A lone tryptophan, set in a loop among arginines and lysines, is the most distinctive residue of this site on large ribosomal subunit protein uL13.

Target sequence: MLIYDATDQILGRLASVIAKQLLKGEKVYVVNCEKAVLSGDPQYKLKEFMQRIQRGDPKKGPFYPRTPDGIFRRAVRGMLPWKKAKGRKAFKNLRVFIGVPDELKGKEFKKVEDADKSKLKCKYIYLGELSVLLGAKKRW

The starting design is a minibinder of 78 residues that meets the target with two helices.

Starting sequence: PSKEQREFNDMLINVLIGFYVMHEKELNGDKEYLRELEENGSSAEDKETMAELRGEIPELEAMLDEMRKKIEETVAAQ

Here is the predicted structure of the unmutated complex.
Amino acid sequence: MLIYDATDQILGRLASVIAKQLLKGEKVYVVNCEKAVLSGDPQYKLKEFMQRIQRGDPKKGPFYPRTPDGIFRRAVRGMLPWKKAKGRKAFKNLRVFIGVPDELKGKEFKKVEDADKSKLKCKYIYLGELSVLLGAKKRW
Amino acid sequence: PSKEQREFNDMLINVLIGFYVMHEKELNGDKEYLRELEENGSSAEDKETMAELRGEIPELEAMLDEMRKKIEETVAAQ
Repeated sequence: MLIYDATDQILGRLASVIAKQLLKGEKVYVVNCEKAVLSGDPQYKLKEFMQRIQRGDPKKGPFYPRTPDGIFRRAVRGMLPWKKAKGRKAFKNLRVFIGVPDELKGKEFKKVEDADKSKLKCKYIYLGELSVLLGAKKRW
Repeated sequence: PSKEQREFNDMLINVLIGFYVMHEKELNGDKEYLRELEENGSSAEDKETMAELRGEIPELEAMLDEMRKKIEETVAAQ
């Protein structure tokens, strides 16, 4: 069992490490996921992108919760081989939390040095801030 | 808008585009995989996977729509 503290960790880099551990059969817990950081690629051509995604308002499906743990889980899911049972089974071993749940308090948490926010050369946003901007109610 | 606000909006737009592209790729892959399973899947595991995909696809579609709207709003605020 591995417990990662997402505080000041770059989401994509941390998720990549987590995905590798899950594929080895590890159970992985992530705490403080709302404190993970994200940065975007500044070279994407906005005009071309907006034209590509320019669609009318579609009929809405079910309410989508945009919570930090939901976003974090989907980032890890995207790094797993989903067409294989191994990937789907690995994902079931992932638990992601906002803050630190009582059952994990006092335990030793891991950080990934290469995922530290100091590795960013550009501006970033916290995952909790992004979640609120996407419409989540702040519960942390 | 101030220079600081424009820089923040640019960063936010880039983050949202990255998430949009990632989830769009995931959505297209899930739809393709669901189609394959509907044609060829017969095991209990296949049926479980189909049920999971059918639940997740609308969630991804709703997420993409919200990200598109936020991108549009942030671009307009420039």

All structures here are predicted, and every change in binding is a model's assessment of those structures, with nothing measured. Each variant is built on the best design so far, the incumbent, and compared with it.

## Variant 1: E66W

Binder Glu66, on helix 2, rests against target Arg66. With tryptophan there, the variant is about level with the incumbent in silico and is set aside. The indole keeps that contact and reaches target Phe63 and Leu134, but the wider coverage brings no predicted benefit.

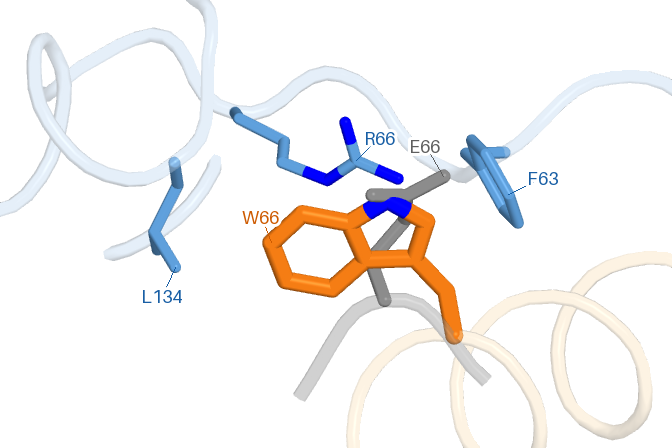
E66W beside target Phe63, Arg66 and Leu134, with the old side chain in gray, the new one in orange and target residues in blue. These views use one predicted model apiece and draw its polar contacts as dashes; the description keeps to bonds found in a majority of the models.

## Variant 2: E59Y/A62M

On helix 2, Glu59 lies against target Tyr64, while Ala62 only grazes target Pro62 and Tyr64. The calculation has no real preference, so the incumbent stays. Both new side chains meet Tyr64, and Tyr59 also reaches target Arg74. Binder His23 loses its contact with that arginine, so gains and losses may cancel.

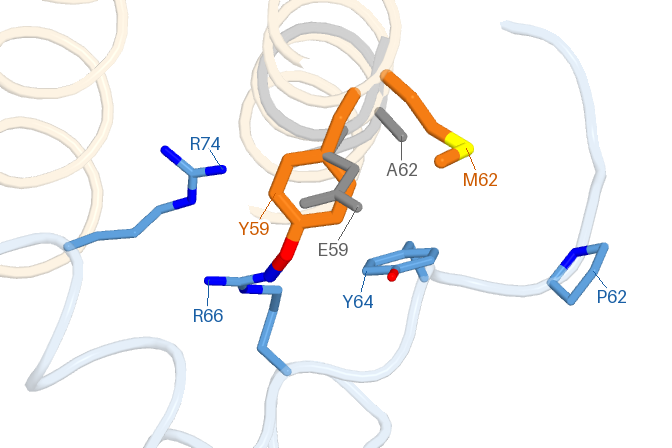
E59Y/A62M with target Pro62, Tyr64, Arg66 and Arg74.

## Variant 3: V15Y

Val15, on helix 1, sits against target Leu38, Ser39 and Ile125. The tyrosine variant underperforms in silico and is dropped. Its ring contacts target Leu38, Ile71, Leu130 and Leu134, but the binder shifts, and its Asn14 leaves target Gly40 and Asp41. Tyrosine is probably too large to fit without displacing the helix.

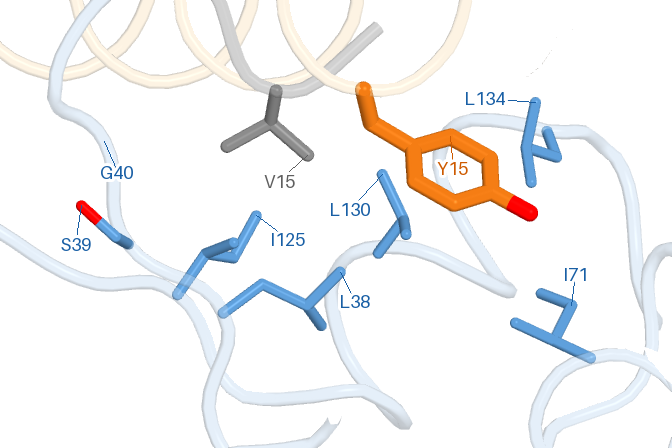
V15Y among target Leu38, Ser39, Gly40, Ile71, Ile125, Leu130 and Leu134.

## Variant 4: I17M

Ile17, also on helix 1, touches the rings of target Tyr44 and Phe49. Methionine is favored by the calculation, and this variant becomes the incumbent.

Met17 keeps those aromatic partners and adds target Leu46. Nearby, binder Asn14 gains a hydrogen bond to the backbone of target Gly40, and binder Val21 meets Tyr44. A longer, unbranched side chain plausibly follows this hydrophobic surface more closely than isoleucine can.

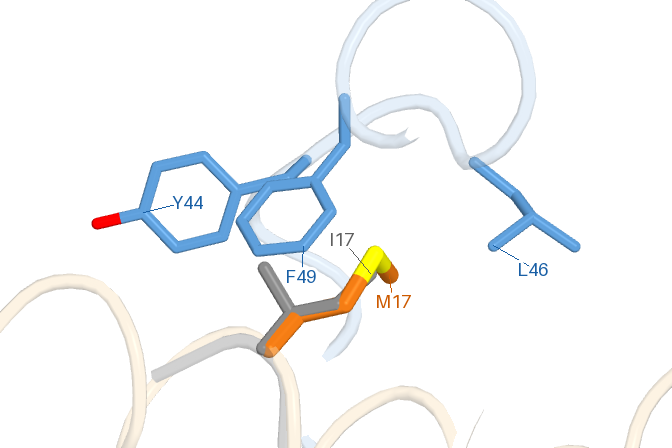
I17M with target Tyr44, Leu46 and Phe49.

## Variant 5: D30Y/L53Y

Asp30 on helix 1 forms a salt bridge with target Arg77, and Leu53 on helix 2 just brushes target Arg77 and Trp82. The pair of edits is disfavored by the calculation, and neither is kept.

Tyr30 lies against Arg77 and hydrogen-bonds to it, while Tyr53 reaches Trp82. The salt bridge is gone, as is the hydrogen bond from binder Tyr33 to target Arg88. Either loss could outweigh the added packing, and the effects of the edits cannot be separated.

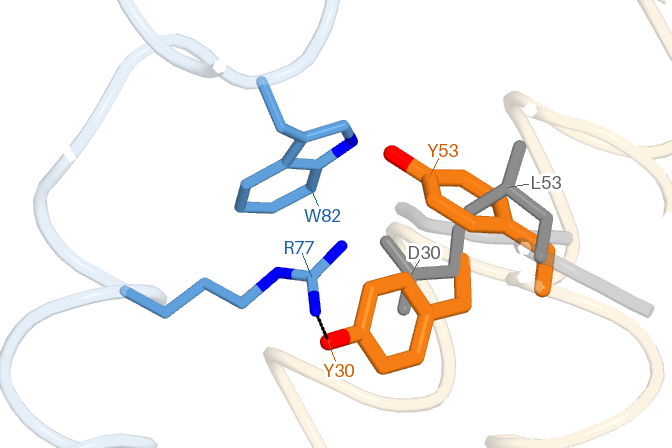
D30Y/L53Y with target Arg77 and Trp82.

## Variant 6: I71K/V75R

Near the end of helix 2, binder Ile71 covers target Phe49 and Met50, and binder Val75 touches target Leu46. This variant underperforms in silico by a wide margin and is discarded.

Lys71 hardly reaches Phe49, and Arg75 finds no lasting partner. Binder Asn14 also loses its hold on the target loop from Gly40 to Pro42. The likely cause is that charged side chains make poor cover for a nonpolar patch, though either edit could bear most of the cost.

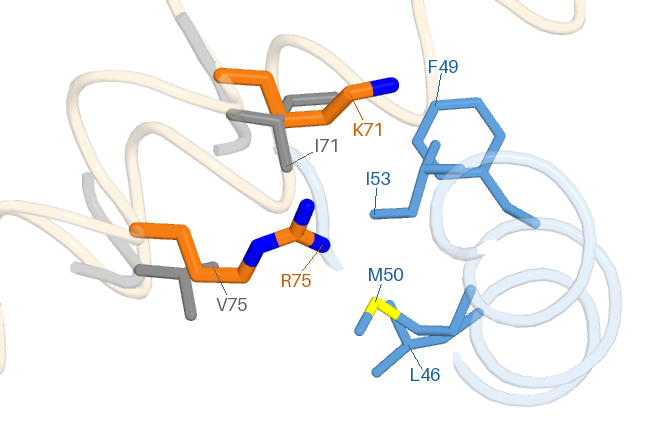
I71K/V75R with target Leu46, Phe49, Met50 and Ile53.

## Variant 7: E26L

Glu26, on helix 1, forms salt bridges with target Arg74 and Arg77. With leucine in its place, the design far outperforms the incumbent in silico, so E26L is carried forward alongside I17M.

Leu26 rests against the same arginines, and binder Val15 gains contact with target Leu130. Arginine has a hydrocarbon stem beneath its charged tip, and leucine may cover that stem without the cost of stripping water from a carboxylate. A position facing positive charges does not necessarily need an acid.

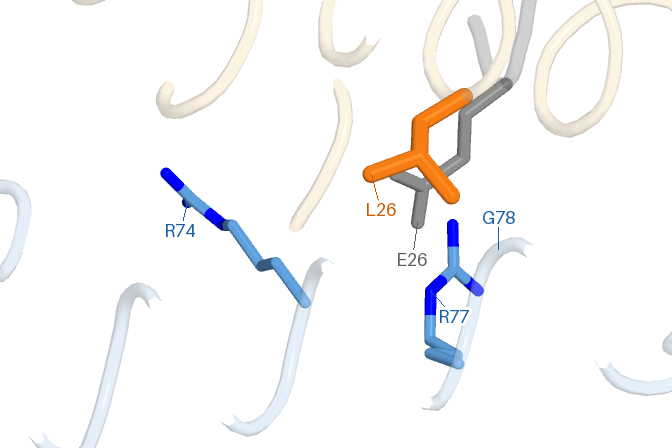
E26L with target Arg74, Arg77 and Gly78.

## Variant 8: E66R/R68W

On helix 2, Glu66 now only skims target Tyr64, Arg66 and Leu134. Binder Arg68 contacts target Ile53 and the similarly charged Arg55. The calculation rates the double edit about the same as the incumbent, which stays.

Trp68 spreads over target Phe49, Met50 and Ile53, while the binder's new Arg66 sits close to the target's own Arg66. Relieving repulsion in one place and creating it in another may leave little net change.

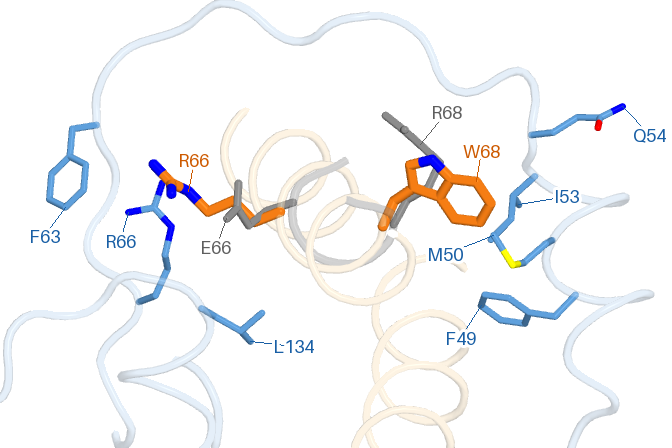
E66R/R68W with target Phe49, Met50, Ile53, Gln54, Phe63, Arg66 and Leu134.

## Variant 9: E66I

Binder Glu66, with its marginal contacts to target Tyr64, Arg66 and Leu134, changes alone to isoleucine. The result is a near tie in silico, and the edit is not retained. Ile66 settles against target Arg66 and Leu134, but binder Lys70 loses its hydrogen bond to the backbone of target Leu133. Position 66 appears tolerant of quite different side chains.

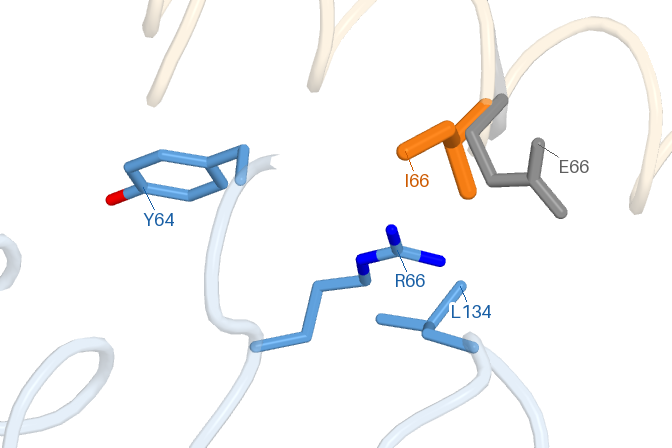
E66I with target Tyr64, Arg66 and Leu134.

## Variant 10: R68Y

Tyrosine replaces binder Arg68, which lies against target Ile53 and Arg55. Predicted binding is essentially unchanged, and the incumbent holds. Tyr68 contacts target Met50, Ile53 and Arg55, and binder Glu61 gains a salt bridge to Arg55. Lost contacts, including binder Ile13 with target Leu46, may offset this, or the original repulsion may simply be mild.

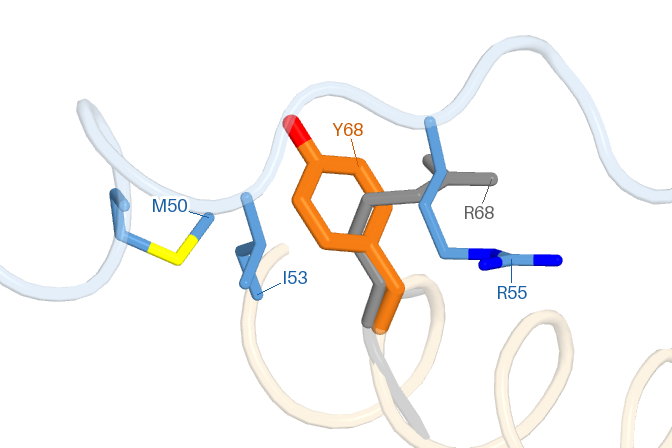
R68Y with target Met50, Ile53 and Arg55.

## Variant 11: E59Q

In the incumbent, Glu59 on helix 2 touches target Tyr64 and forms a salt bridge with target Arg74. Its neutral counterpart is neither favored nor disfavored by the calculation and is not adopted. Gln59 keeps the Tyr64 contact without the bridge, suggesting that this charge pair contributes little.

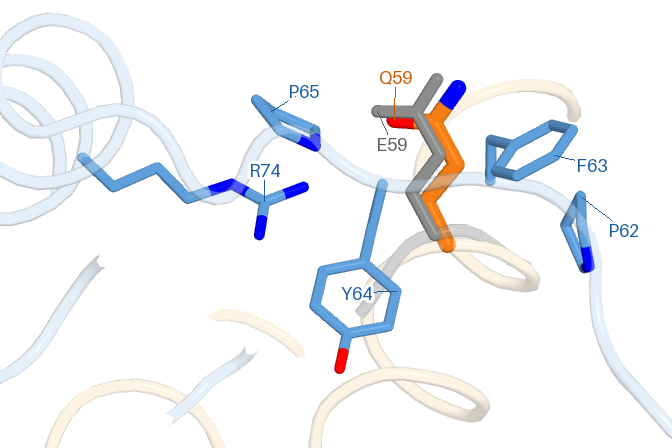
E59Q with target Pro62, Phe63, Tyr64, Pro65 and Arg74.

## Variant 12: L26Y/E59L

Binder Leu26 rests on target Arg74 and Arg77, while binder Glu59 engages target Tyr64 and Arg74. Together the edits underperform in silico, and both are left behind.

Tyr26 lies on target Ala75 and Gly78 instead of the arginines, and binder Met22 loses contact with Ala75. Leu59 meets target Pro62 and Tyr64. Since position 59 tolerates other replacements, the bulky ring at 26 is the likelier cause, but this variant does not isolate it.

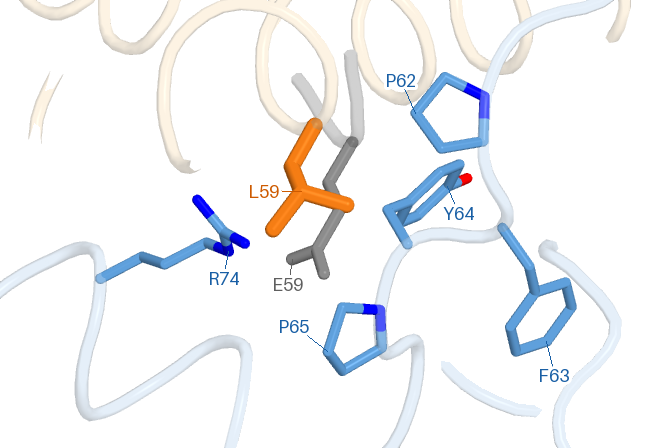
E59L with target Pro62, Phe63, Tyr64, Pro65 and Arg74.

## Variant 13: E56Q

Glu56, on helix 2, makes a salt bridge with target Arg74 in the incumbent. Glutamine performs about equally in silico, so glutamate remains. Gln56 has no persistent contact with the target, which implies that this bridge is also dispensable.

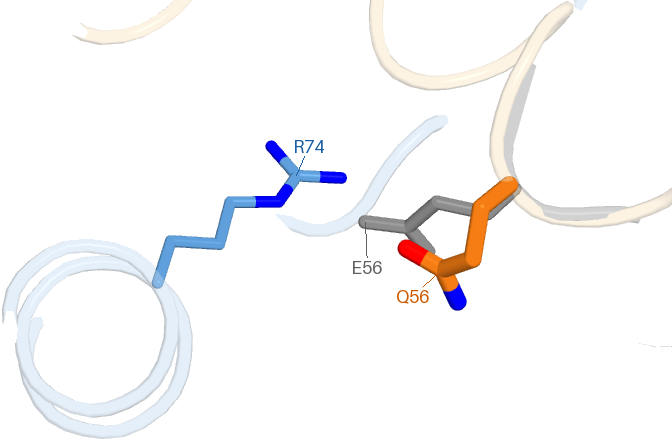
E56Q with target Arg74.

## Variant 14: F19L/E56F

Phe19 on helix 1 sits among target Leu38, Ile71, Leu130 and Leu134, and Glu56 on helix 2 pairs with target Arg74. The calculation favors the combination, which becomes the incumbent.

The smaller Leu19 retains only target Ile71, while Phe56 lies against target Arg77 and Trp82. Binder Met22 now touches target Arg74, and binder His23 hydrogen-bonds to it. An aromatic ring suits both an indole and a guanidinium neighbor, and leucine might give helix 1 room to settle. Either could explain the gain, as neither edit is tested alone.

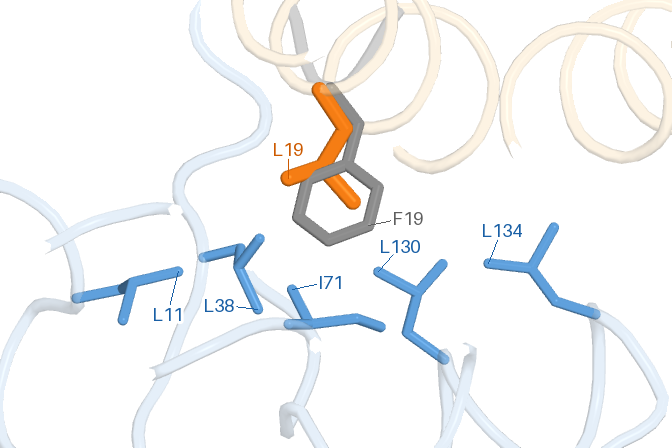
F19L with target Leu11, Leu38, Ile71, Leu130 and Leu134.

## Variant 15: Y33F

Tyr33, on helix 1, leans on target Trp82 and Lys83 and hydrogen-bonds to the Lys83 backbone and to target Arg88. Removing its hydroxyl makes no appreciable difference in silico, and tyrosine is kept. Phe33 contacts Trp82, Lys83 and Arg88 without those hydrogen bonds, so the ring probably supplies most of what this position offers.

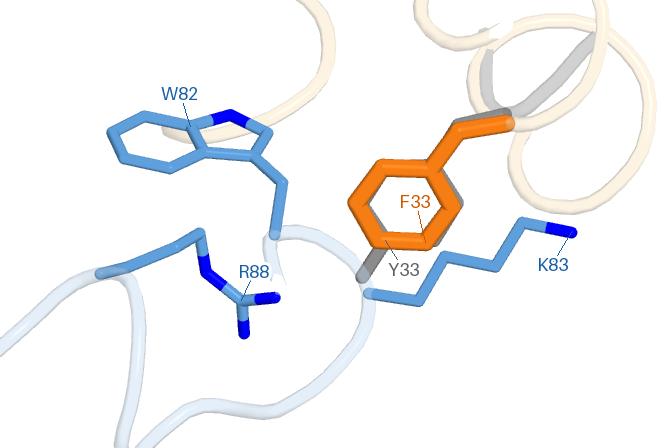
Y33F with target Trp82, Lys83 and Arg88.

## Variant 16: H23Y

His23, on helix 1, both touches and hydrogen-bonds to target Arg74. The calculation finds little to choose between histidine and tyrosine, leaving the incumbent in place. Tyr23 stays against Arg74 without the hydrogen bond, and binder Glu59 regains its salt bridge to that arginine, perhaps compensating.

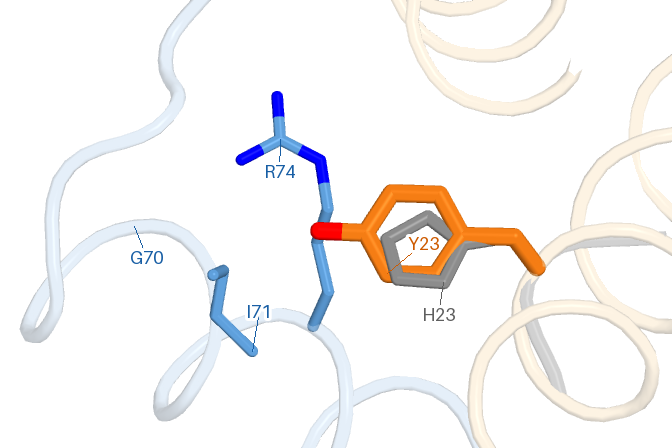
H23Y with target Gly70, Ile71 and Arg74.

## The final design

The best design in the series is variant 14, which carries I17M/F19L/E26L/E56F. It far outperforms the starting design in silico, and its interface is predicted with confidence.

Final sequence: PSKEQREFNDMLINVLMGLYVMHEKLLNGDKEYLRELEENGSSAEDKETMAELRGFIPELEAMLDEMRKKIEETVAAQ

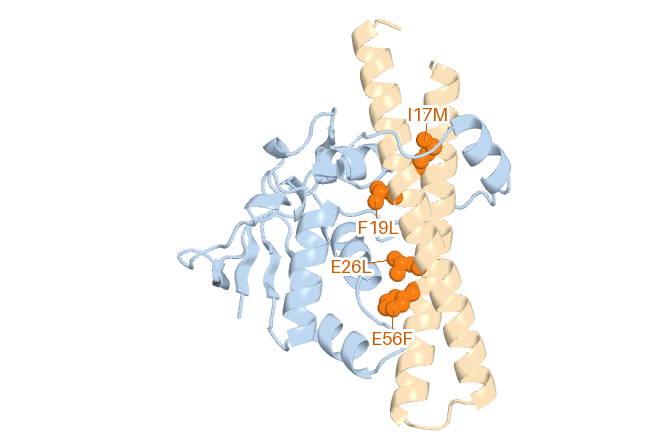
The whole final complex, with the target in pale blue, the binder in pale orange and the side chains that differ from the start as orange spheres.

## What this target wants from a binder

The predictions favor nonpolar side chains of moderate size along helix 1. The clearest cases are leucine at 26, against target Arg74 and Arg77, and methionine at 17, against target Tyr44, Leu46 and Phe49. Valine is preferred to tyrosine at 15. Leucine at 19 and phenylalanine at 56 are favored as a pair, with the ring beside target Arg77 and Trp82.

The calculation disfavors making binder positions 71 and 75 both positively charged, most strongly of all the changes tried, so these are best left hydrophobic. It also disfavors D30Y/L53Y and L26Y/E59L, which argues for keeping Asp30 paired with target Arg77 and for caution with bulk at 26. Binder Asn14 loses contact with the target's Gly40 loop in two disfavored variants, so that contact may be worth preserving.

Binder positions 23, 33, 59, 62, 66 and 68 each accept at least one replacement with little predicted effect, and the salt bridges from 56 or 59 to target Arg74 can be given up individually. Although the site is rich in positive charge, the predictions favor well-fitted nonpolar contact over pairing every arginine with an acid.